# Reading an antibody interface on an ACB domain

The target is an acyl-CoA-binding (ACB) domain-containing protein from the Dothideomycetes, a class of fungi. Its binding site combines helical surface with loops, mixing exposed hydrophobic side chains with several lysines. The binder is an antibody Fv, with each chain numbered sequentially.

Target sequence: MAPSAEFTKAADDSKKLKQKPNNDELLELYALYKIGNGEDISKVSKPGMFDLTGKAKYNAWQKEVEAGTSAADAQKKYVAKVKELQSKYGSN

Starting Fv: VH: EVKLVESGGGLVAPGGSLKLSCAASGFTFSSYEFSWVRQTPEKRLEWVAYINRDSSKIYYPDTVKGRFTISRDNAKNTLYLQMSSLKSEDTAIYYCIRIEGYLLYWGQGTTLTVSS VL: DVLMTQTPLSLPVSLGDQASISCRSSQTLEDDLGLIALEWYLQKPGQSPKLLIYRVSKRYSGVPDRFSGSGSGTDFTLKISRVEAEDLGVYYCFQGLGKTATFGGGTKLEIK

Folding the sequences together gives this model.
């Protein structure tokens, strides 16, 4: 499934927030982005000891995969989350 | 209860060798990655070895590369650190570390002293 | 390598005081998403280090709410709002970014 125009725009908009989202918000966006692009977590190596941020990203992605979120739903949730963050933090 | 018990520390002359062991219990040993971290007499903490679940990925910092070898025996639930060409700078308490995501579970430590 | 500098090296306090410990990195600890995996550990006398705070500000299970972590970029702080006797020991910050993993030099929290 190709990314929607709304999803692609939201990905661009997520980089234009006036304040950086906190770690939990960034991890949520990451997980939804990977699934929304149709990326397959089974094809990615688990990060090692030295890559704590990589471990956080992998675990967030895996948790969302285990929740059964489809690529289409992930795109919609991603768009919604970016709009929420724009309201919370402001856009440039 | 997760338990990690290090042993094999002692007094060794410079240039000598020593093998540390870490006996693990209370969890499925083969499901976890492990590391060794040492604490110097100055209380600095330094990572010295890493091994993944099946030993296919092993890493060392330059300070010990070529002198230290981490290994594991999943059948015996035991982690090892073989140390050779020991220097006075290697004097430290050595901790066995189980890695679970972000979380480091530390053993009790075993002391190595390298002294002439 | 990423250097982690803690200040102060020794922090004498009275029980009930507020305490603040600083950790500074030689480069930003943010990954490409802006995530930071900065942790704080407490080593009590005769014990191994125990996790207090992960991901800058998240308290590990069972850690009292008098402990708080904050910071971004290169500057991070651990605060203890009311020091109790069980809080005494050596505090370490720890970073894991990409292929680097570094501990700070430690801050000893002790009674005046």

At the start, light CDR1 lies against the target's helices, with acidic side chains facing Lys20 and Lys57. Light CDR3 meets Phe50 and Leu52, while the heavy chain reaches Met49, Phe50 and Lys55.

All structures and binding effects here are computed, not measured. Each trial mutates the template, meaning the best design so far, and is judged against it.

## 1. Heavy Tyr59

Mutating heavy tyrosine 59 to aspartate, in CDR2, is predicted to be harmless. The tyrosine has no consistent target contact here, and the aspartate rests against target Met49 without evident benefit. The template stays.

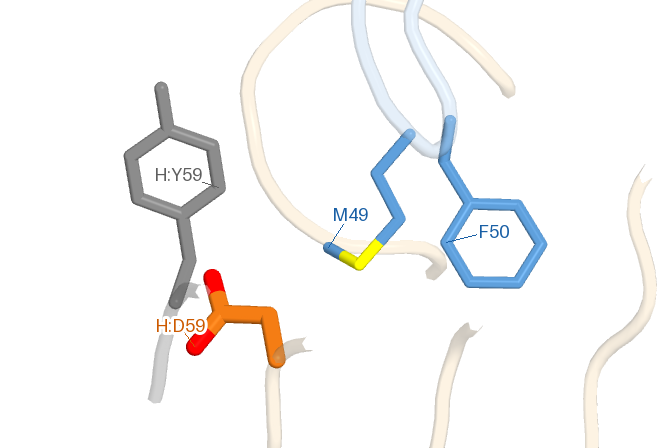
Heavy tyrosine 59 to aspartate near target Met49 and Phe50, with the old side chain gray, the new one orange and target residues blue. In every panel, a dashed line is a polar contact in that particular model; the text goes by what most predictions agree on, which may be fewer bonds.

## 2. Heavy Glu33

With heavy glutamate 33 to arginine, in CDR1, computed binding goes down, and the mutation is dropped. The glutamate forms a salt bridge with target Lys55, while the mutant cannot be placed reliably. A long, positive side chain facing that lysine probably brings repulsion or crowding.

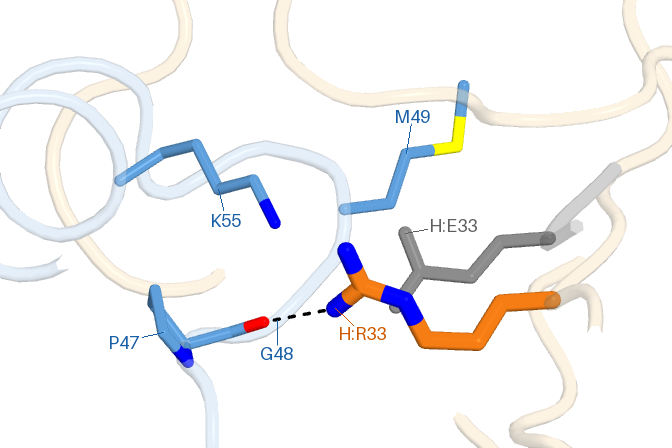
Heavy glutamate 33 to arginine, with target Met49 and Lys55.

## 3. Light Leu33

Light leucine 33 to aspartate, in CDR1, is predicted to be helpful and enters the template. Both side chains lie against target Tyr30 and Lys57, but aspartate also forms a salt bridge with Lys57, as light Asp32 loses its own. This polar spot may suit leucine poorly.

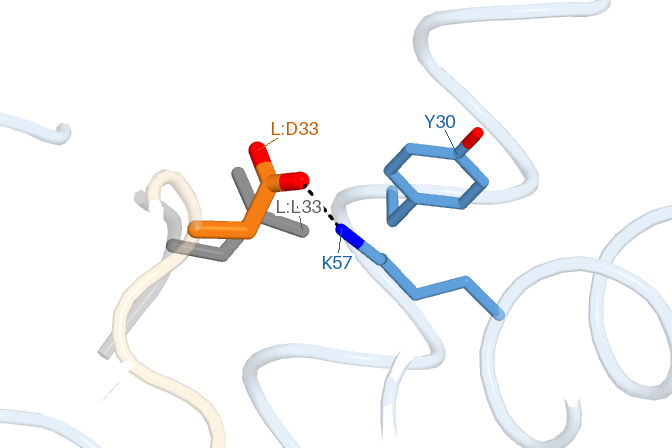
Light leucine 33 to aspartate, with target Tyr30 and Lys57.

## 4. Light Asp33

Changing light aspartate 33 to glycine leaves computed binding about level, so aspartate stays. Glycine gives up the Tyr30 and Lys57 contacts and only grazes target Leu26. New contacts elsewhere, including light Glu39 with target Leu52, may compensate. Alternatively, the previous gain may owe more to removing leucine than to the salt bridge.

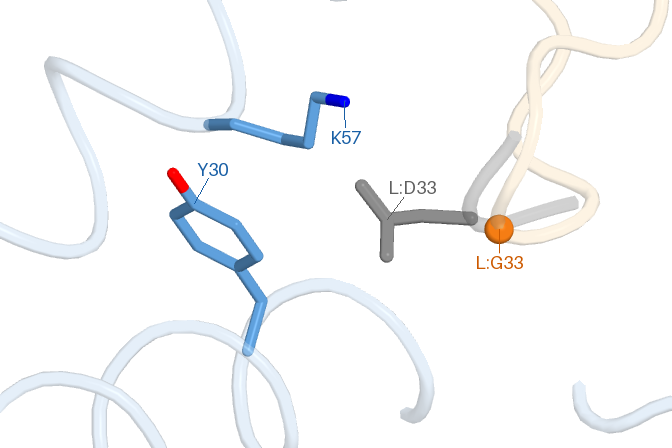
Light aspartate 33 to glycine, with target Tyr30 and Lys57.

## 5. Light Ala37

Light alanine 37 to tyrosine, in CDR1, is predicted to be harmful and is not kept. Alanine touches target Leu52, whereas tyrosine also reaches Thr53 and Ala56. More contact need not mean a better fit: the ring may crowd a tight space.

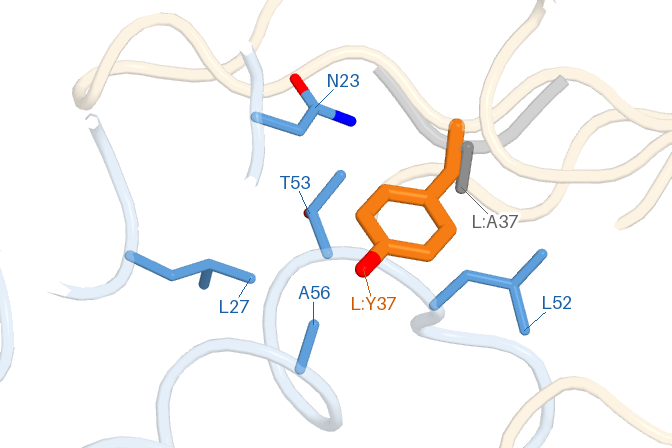
Light alanine 37 to tyrosine, with target Leu52, Thr53 and Ala56.

## 6. Light Leu35

The design carrying light leucine 35 to phenylalanine, in CDR1, is predicted to bind more weakly and is set aside. Leucine nestles among target Asn23, Leu26, Leu27, Thr53 and Lys57. Phenylalanine keeps all but Asn23, yet its rigid ring may be too bulky here.

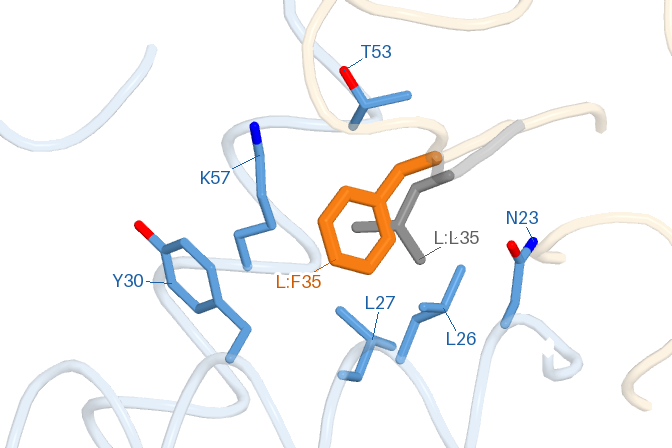
Light leucine 35 to phenylalanine, with target Asn23, Leu26, Leu27, Thr53 and Lys57.

## 7. Light Ala37

Computed binding goes down with light alanine 37 to valine, so alanine remains. Valine retains target Leu52 and adds Thr53. Together with the tyrosine result, this suggests that even modest extra bulk fits poorly.

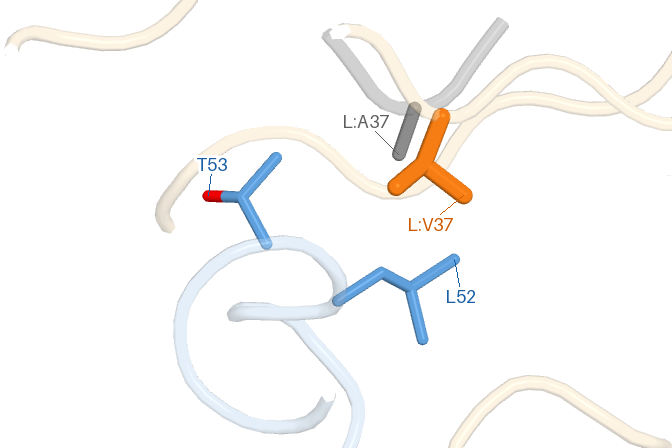
Light alanine 37 to valine, with target Leu52 and Thr53.

## 8. Light Gly96

Light glycine 96 to tryptophan, in CDR3, is predicted to be very harmful and is discarded. Glycine makes a backbone-to-backbone hydrogen bond with target Leu52, and the mutant has no dependable binding arrangement. Such a close backbone approach probably leaves no room for an indole ring.

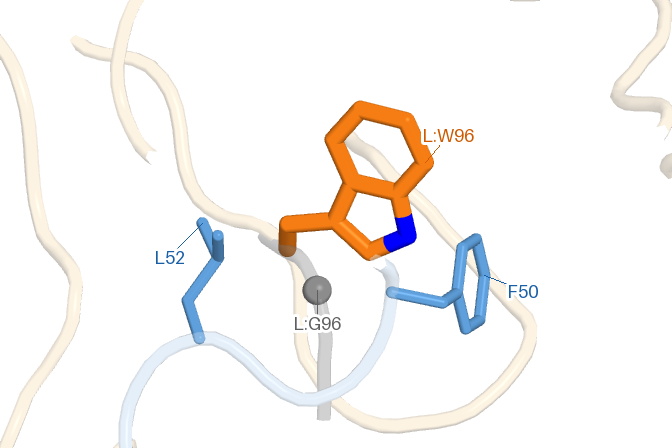
Light glycine 96 to tryptophan, with target Phe50 and Leu52.

## 9. Heavy Tyr59

Heavy tyrosine 59 to arginine makes little difference to computed binding, and the template stands. Tyrosine now touches target Met49, whereas arginine finds no lasting partner. With either charge tolerated, this position appears peripheral.

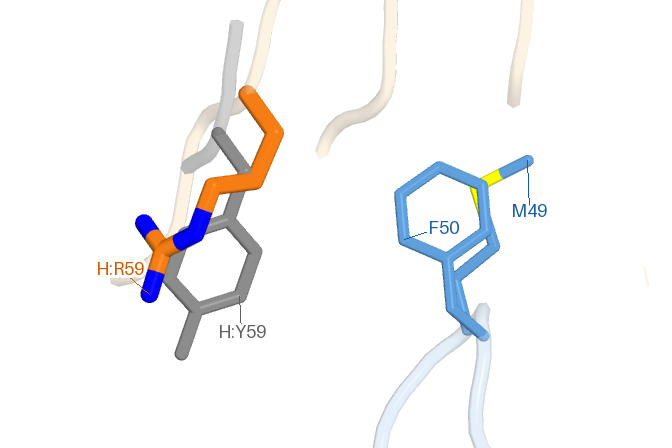
Heavy tyrosine 59 to arginine, with target Met49 and Phe50.

## 10. Heavy Arg53

With heavy arginine 53 to tyrosine, in CDR2, computed binding goes up, giving a new template. The arginine sits near target Lys46, another positive charge, and tyrosine makes no persistent contact. Relief of repulsion is the likely explanation, although light Ala37 and Glu39 also gain contacts with target Thr53 and Leu52, respectively.

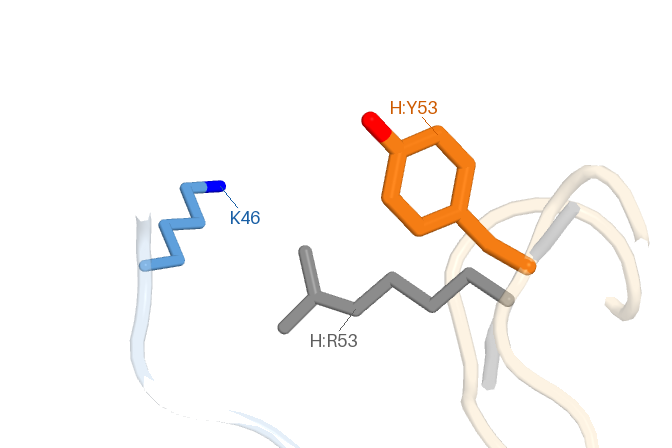
Heavy arginine 53 to tyrosine, with target Lys46.

## 11. Heavy Leu104

Heavy leucine 104 to tryptophan, in CDR3, is predicted to be helpful and is carried forward. Leucine touches target Phe50; tryptophan covers Met49 as well, and heavy Ile99 also meets Met49.

Meanwhile, heavy Trp47 loses its Met49 contact, heavy Tyr50 its hydrogen bond to the Met49 backbone, and heavy Glu33 its salt bridge with Lys55. Better coverage of the hydrophobic loop seems to outweigh these losses.

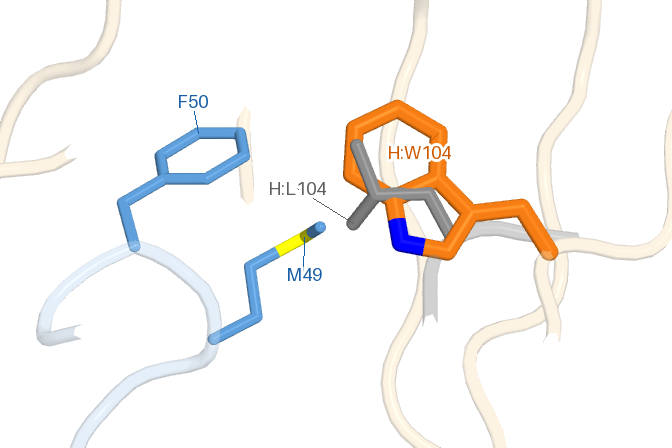
Heavy leucine 104 to tryptophan, with target Met49 and Phe50 and the old binder overlaid on the new pose.

## 12. Heavy Ile99 and light Arg55

This trial pairs heavy isoleucine 99 to leucine, in CDR3, with light arginine 55 to leucine, in CDR2. The result is predicted to bind more tightly and becomes the template.

Heavy position 99 extends its contact from target Met49 to Phe50. Light position 55 keeps target Ala56, loses Leu27 and gains a backbone hydrogen bond to Asn23. Heavy Tyr102 also settles against target Lys55, while heavy Tyr50 eases off Met49. Both leucines plausibly suit their nonpolar contacts, but neither can be credited alone.

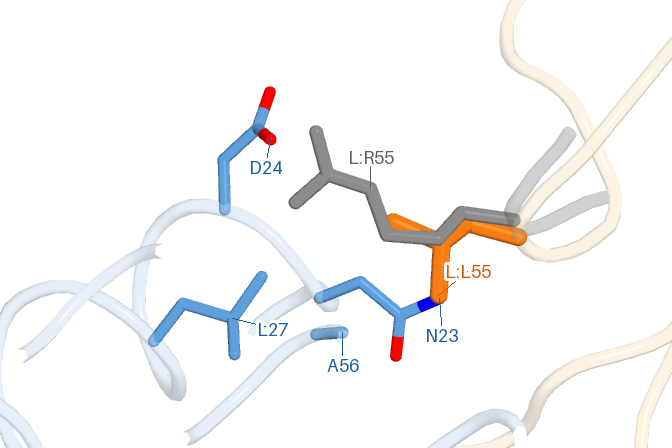
Light arginine 55 to leucine, with target Asn23, Asp24, Leu27 and Ala56.

## 13. Heavy Tyr50 and light Gly98

Together, heavy tyrosine 50 to phenylalanine, in CDR2, and light glycine 98 to arginine, in CDR3, are predicted to be harmless. Neither is kept.

The tyrosine only skims the target loop, whereas phenylalanine sits against target Phe50. Light position 98 remains marginal with either residue. Heavy Tyr59 gains contact with target Phe50 as heavy Leu99, heavy Trp104 and light Phe94 lose it, suggesting that packing is merely redistributed.

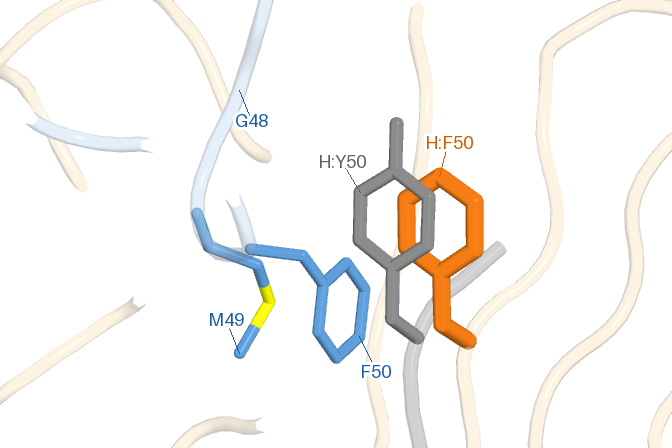
Heavy tyrosine 50 to phenylalanine, with target Gly48, Met49 and Phe50.

## 14. Light Leu35

Light leucine 35 to valine raises computed binding and joins the template. Valine keeps target Leu27, Thr53 and Lys57 but releases Asn23 and Leu26, while light Asp33 regains contact with target Tyr30. Given the predicted loss with phenylalanine, a compact side chain may let the loop seat better.

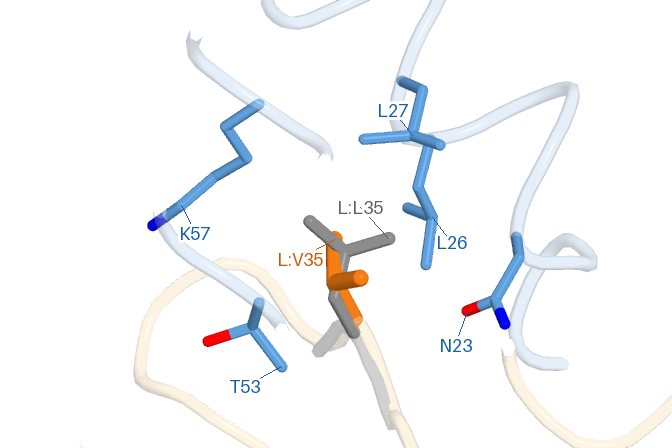
Light leucine 35 to valine, with target Asn23, Leu26, Leu27, Thr53 and Lys57.

## 15. Heavy Leu99

Computed binding holds steady with heavy leucine 99 to valine, and leucine stays. Both touch target Met49. Heavy Ser35 gains a Met49 contact while light Asp33 loses target Tyr30, apparently an even exchange.

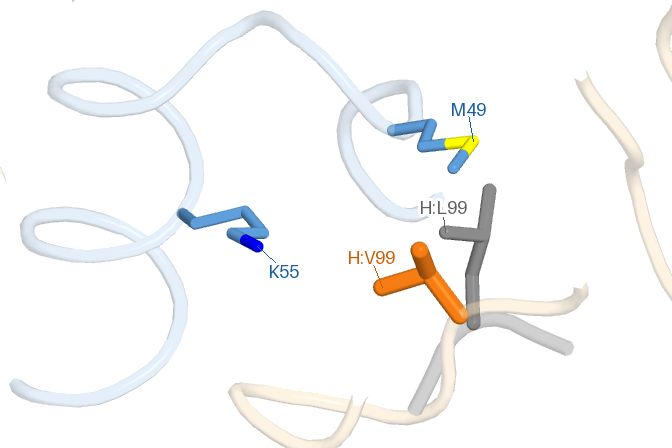
Heavy leucine 99 to valine, with target Met49 and Lys55.

## 16. Heavy Leu99

Heavy leucine 99 to tyrosine is predicted to be harmless, leaving the template unchanged. Tyrosine keeps target Met49 and adds packing and a hydrogen bond with Lys55. Light Leu97 and Gly98 also gain backbone hydrogen bonds with target Phe50. The contacts do not explain why no gain follows.

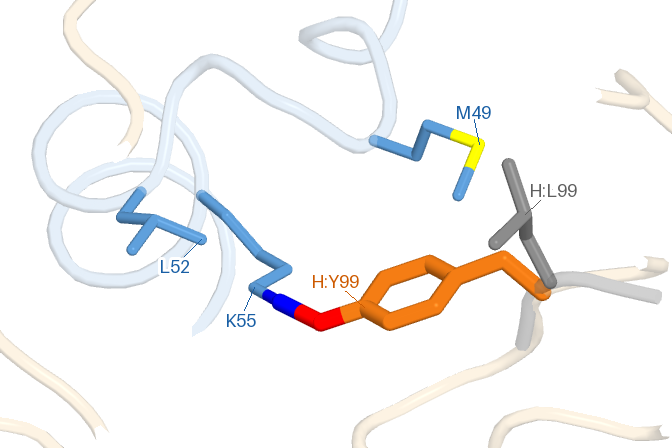
Heavy leucine 99 to tyrosine, with target Met49, Leu52 and Lys55.

## 17. Light Asp31 and Gly34

Combining light aspartate 31 to tryptophan with light glycine 34 to tyrosine, both in CDR1, sends computed binding sharply down. The pair is dropped.

Aspartate hydrogen-bonds to target Thr53 and forms a salt bridge with Lys57; tryptophan holds no stable contact. Tyrosine leans on target Lys20 but loses glycine's backbone hydrogen bond to it. Lost polar contacts and a distorted loop could both contribute, and the mutations' effects cannot be separated.

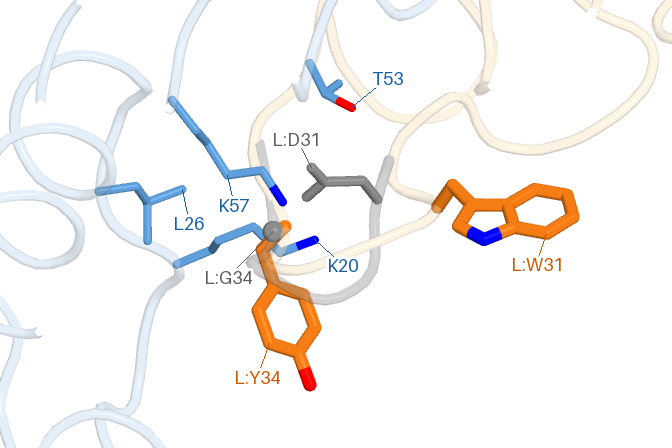
Light aspartate 31 to tryptophan and glycine 34 to tyrosine, with target Lys20, Leu26, Thr53 and Lys57.

## The resulting design

The best design comes from trial 14. It carries heavy Tyr53, Leu99 and Trp104 with light Asp33, Val35 and Leu55. Its interface is modelled with confidence, and it is predicted to bind far more tightly than the start.

Final Fv: VH: EVKLVESGGGLVAPGGSLKLSCAASGFTFSSYEFSWVRQTPEKRLEWVAYINYDSSKIYYPDTVKGRFTISRDNAKNTLYLQMSSLKSEDTAIYYCIRLEGYLWYWGQGTTLTVSS VL: DVLMTQTPLSLPVSLGDQASISCRSSQTLEDDDGVIALEWYLQKPGQSPKLLIYLVSKRYSGVPDRFSGSGSGTDFTLKISRVEAEDLGVYYCFQGLGKTATFGGGTKLEIK

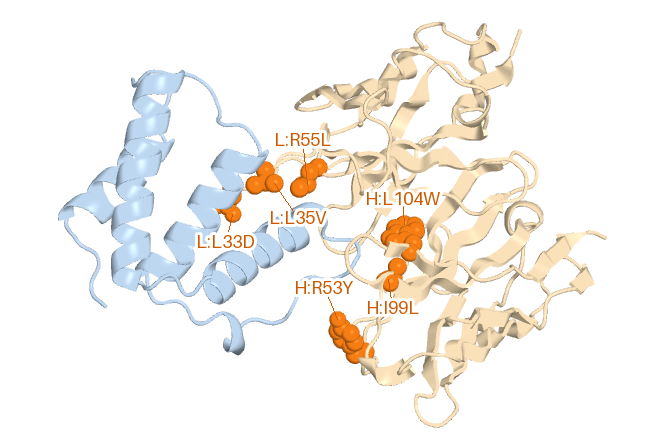
The final complex, with the target pale blue, the binder pale orange and side chains that differ from the start as orange spheres.

## What this target wants

The predictions favor hydrophobic coverage of target Met49 and Phe50, with tryptophan at heavy 104 supported by heavy Trp47 and light Phe94. Heavy 99 accepts leucine, valine or tyrosine, and heavy 59 tolerates either charge.

Around target Leu27, Leu52 and Thr53, they favor compact residues: light Val35, Ala37 and Gly96. Light CDR1 fares well with Asp31 facing target Thr53 and Lys57, aspartate or glycine at 33, and Gly34 bonding to target Lys20 through its backbone.

The choices predicted to weaken binding are arginine at heavy 33 or 53, near the target's lysines, added bulk at light 35, 37 or 96, and aromatic replacement of light Asp31 and Gly34 together.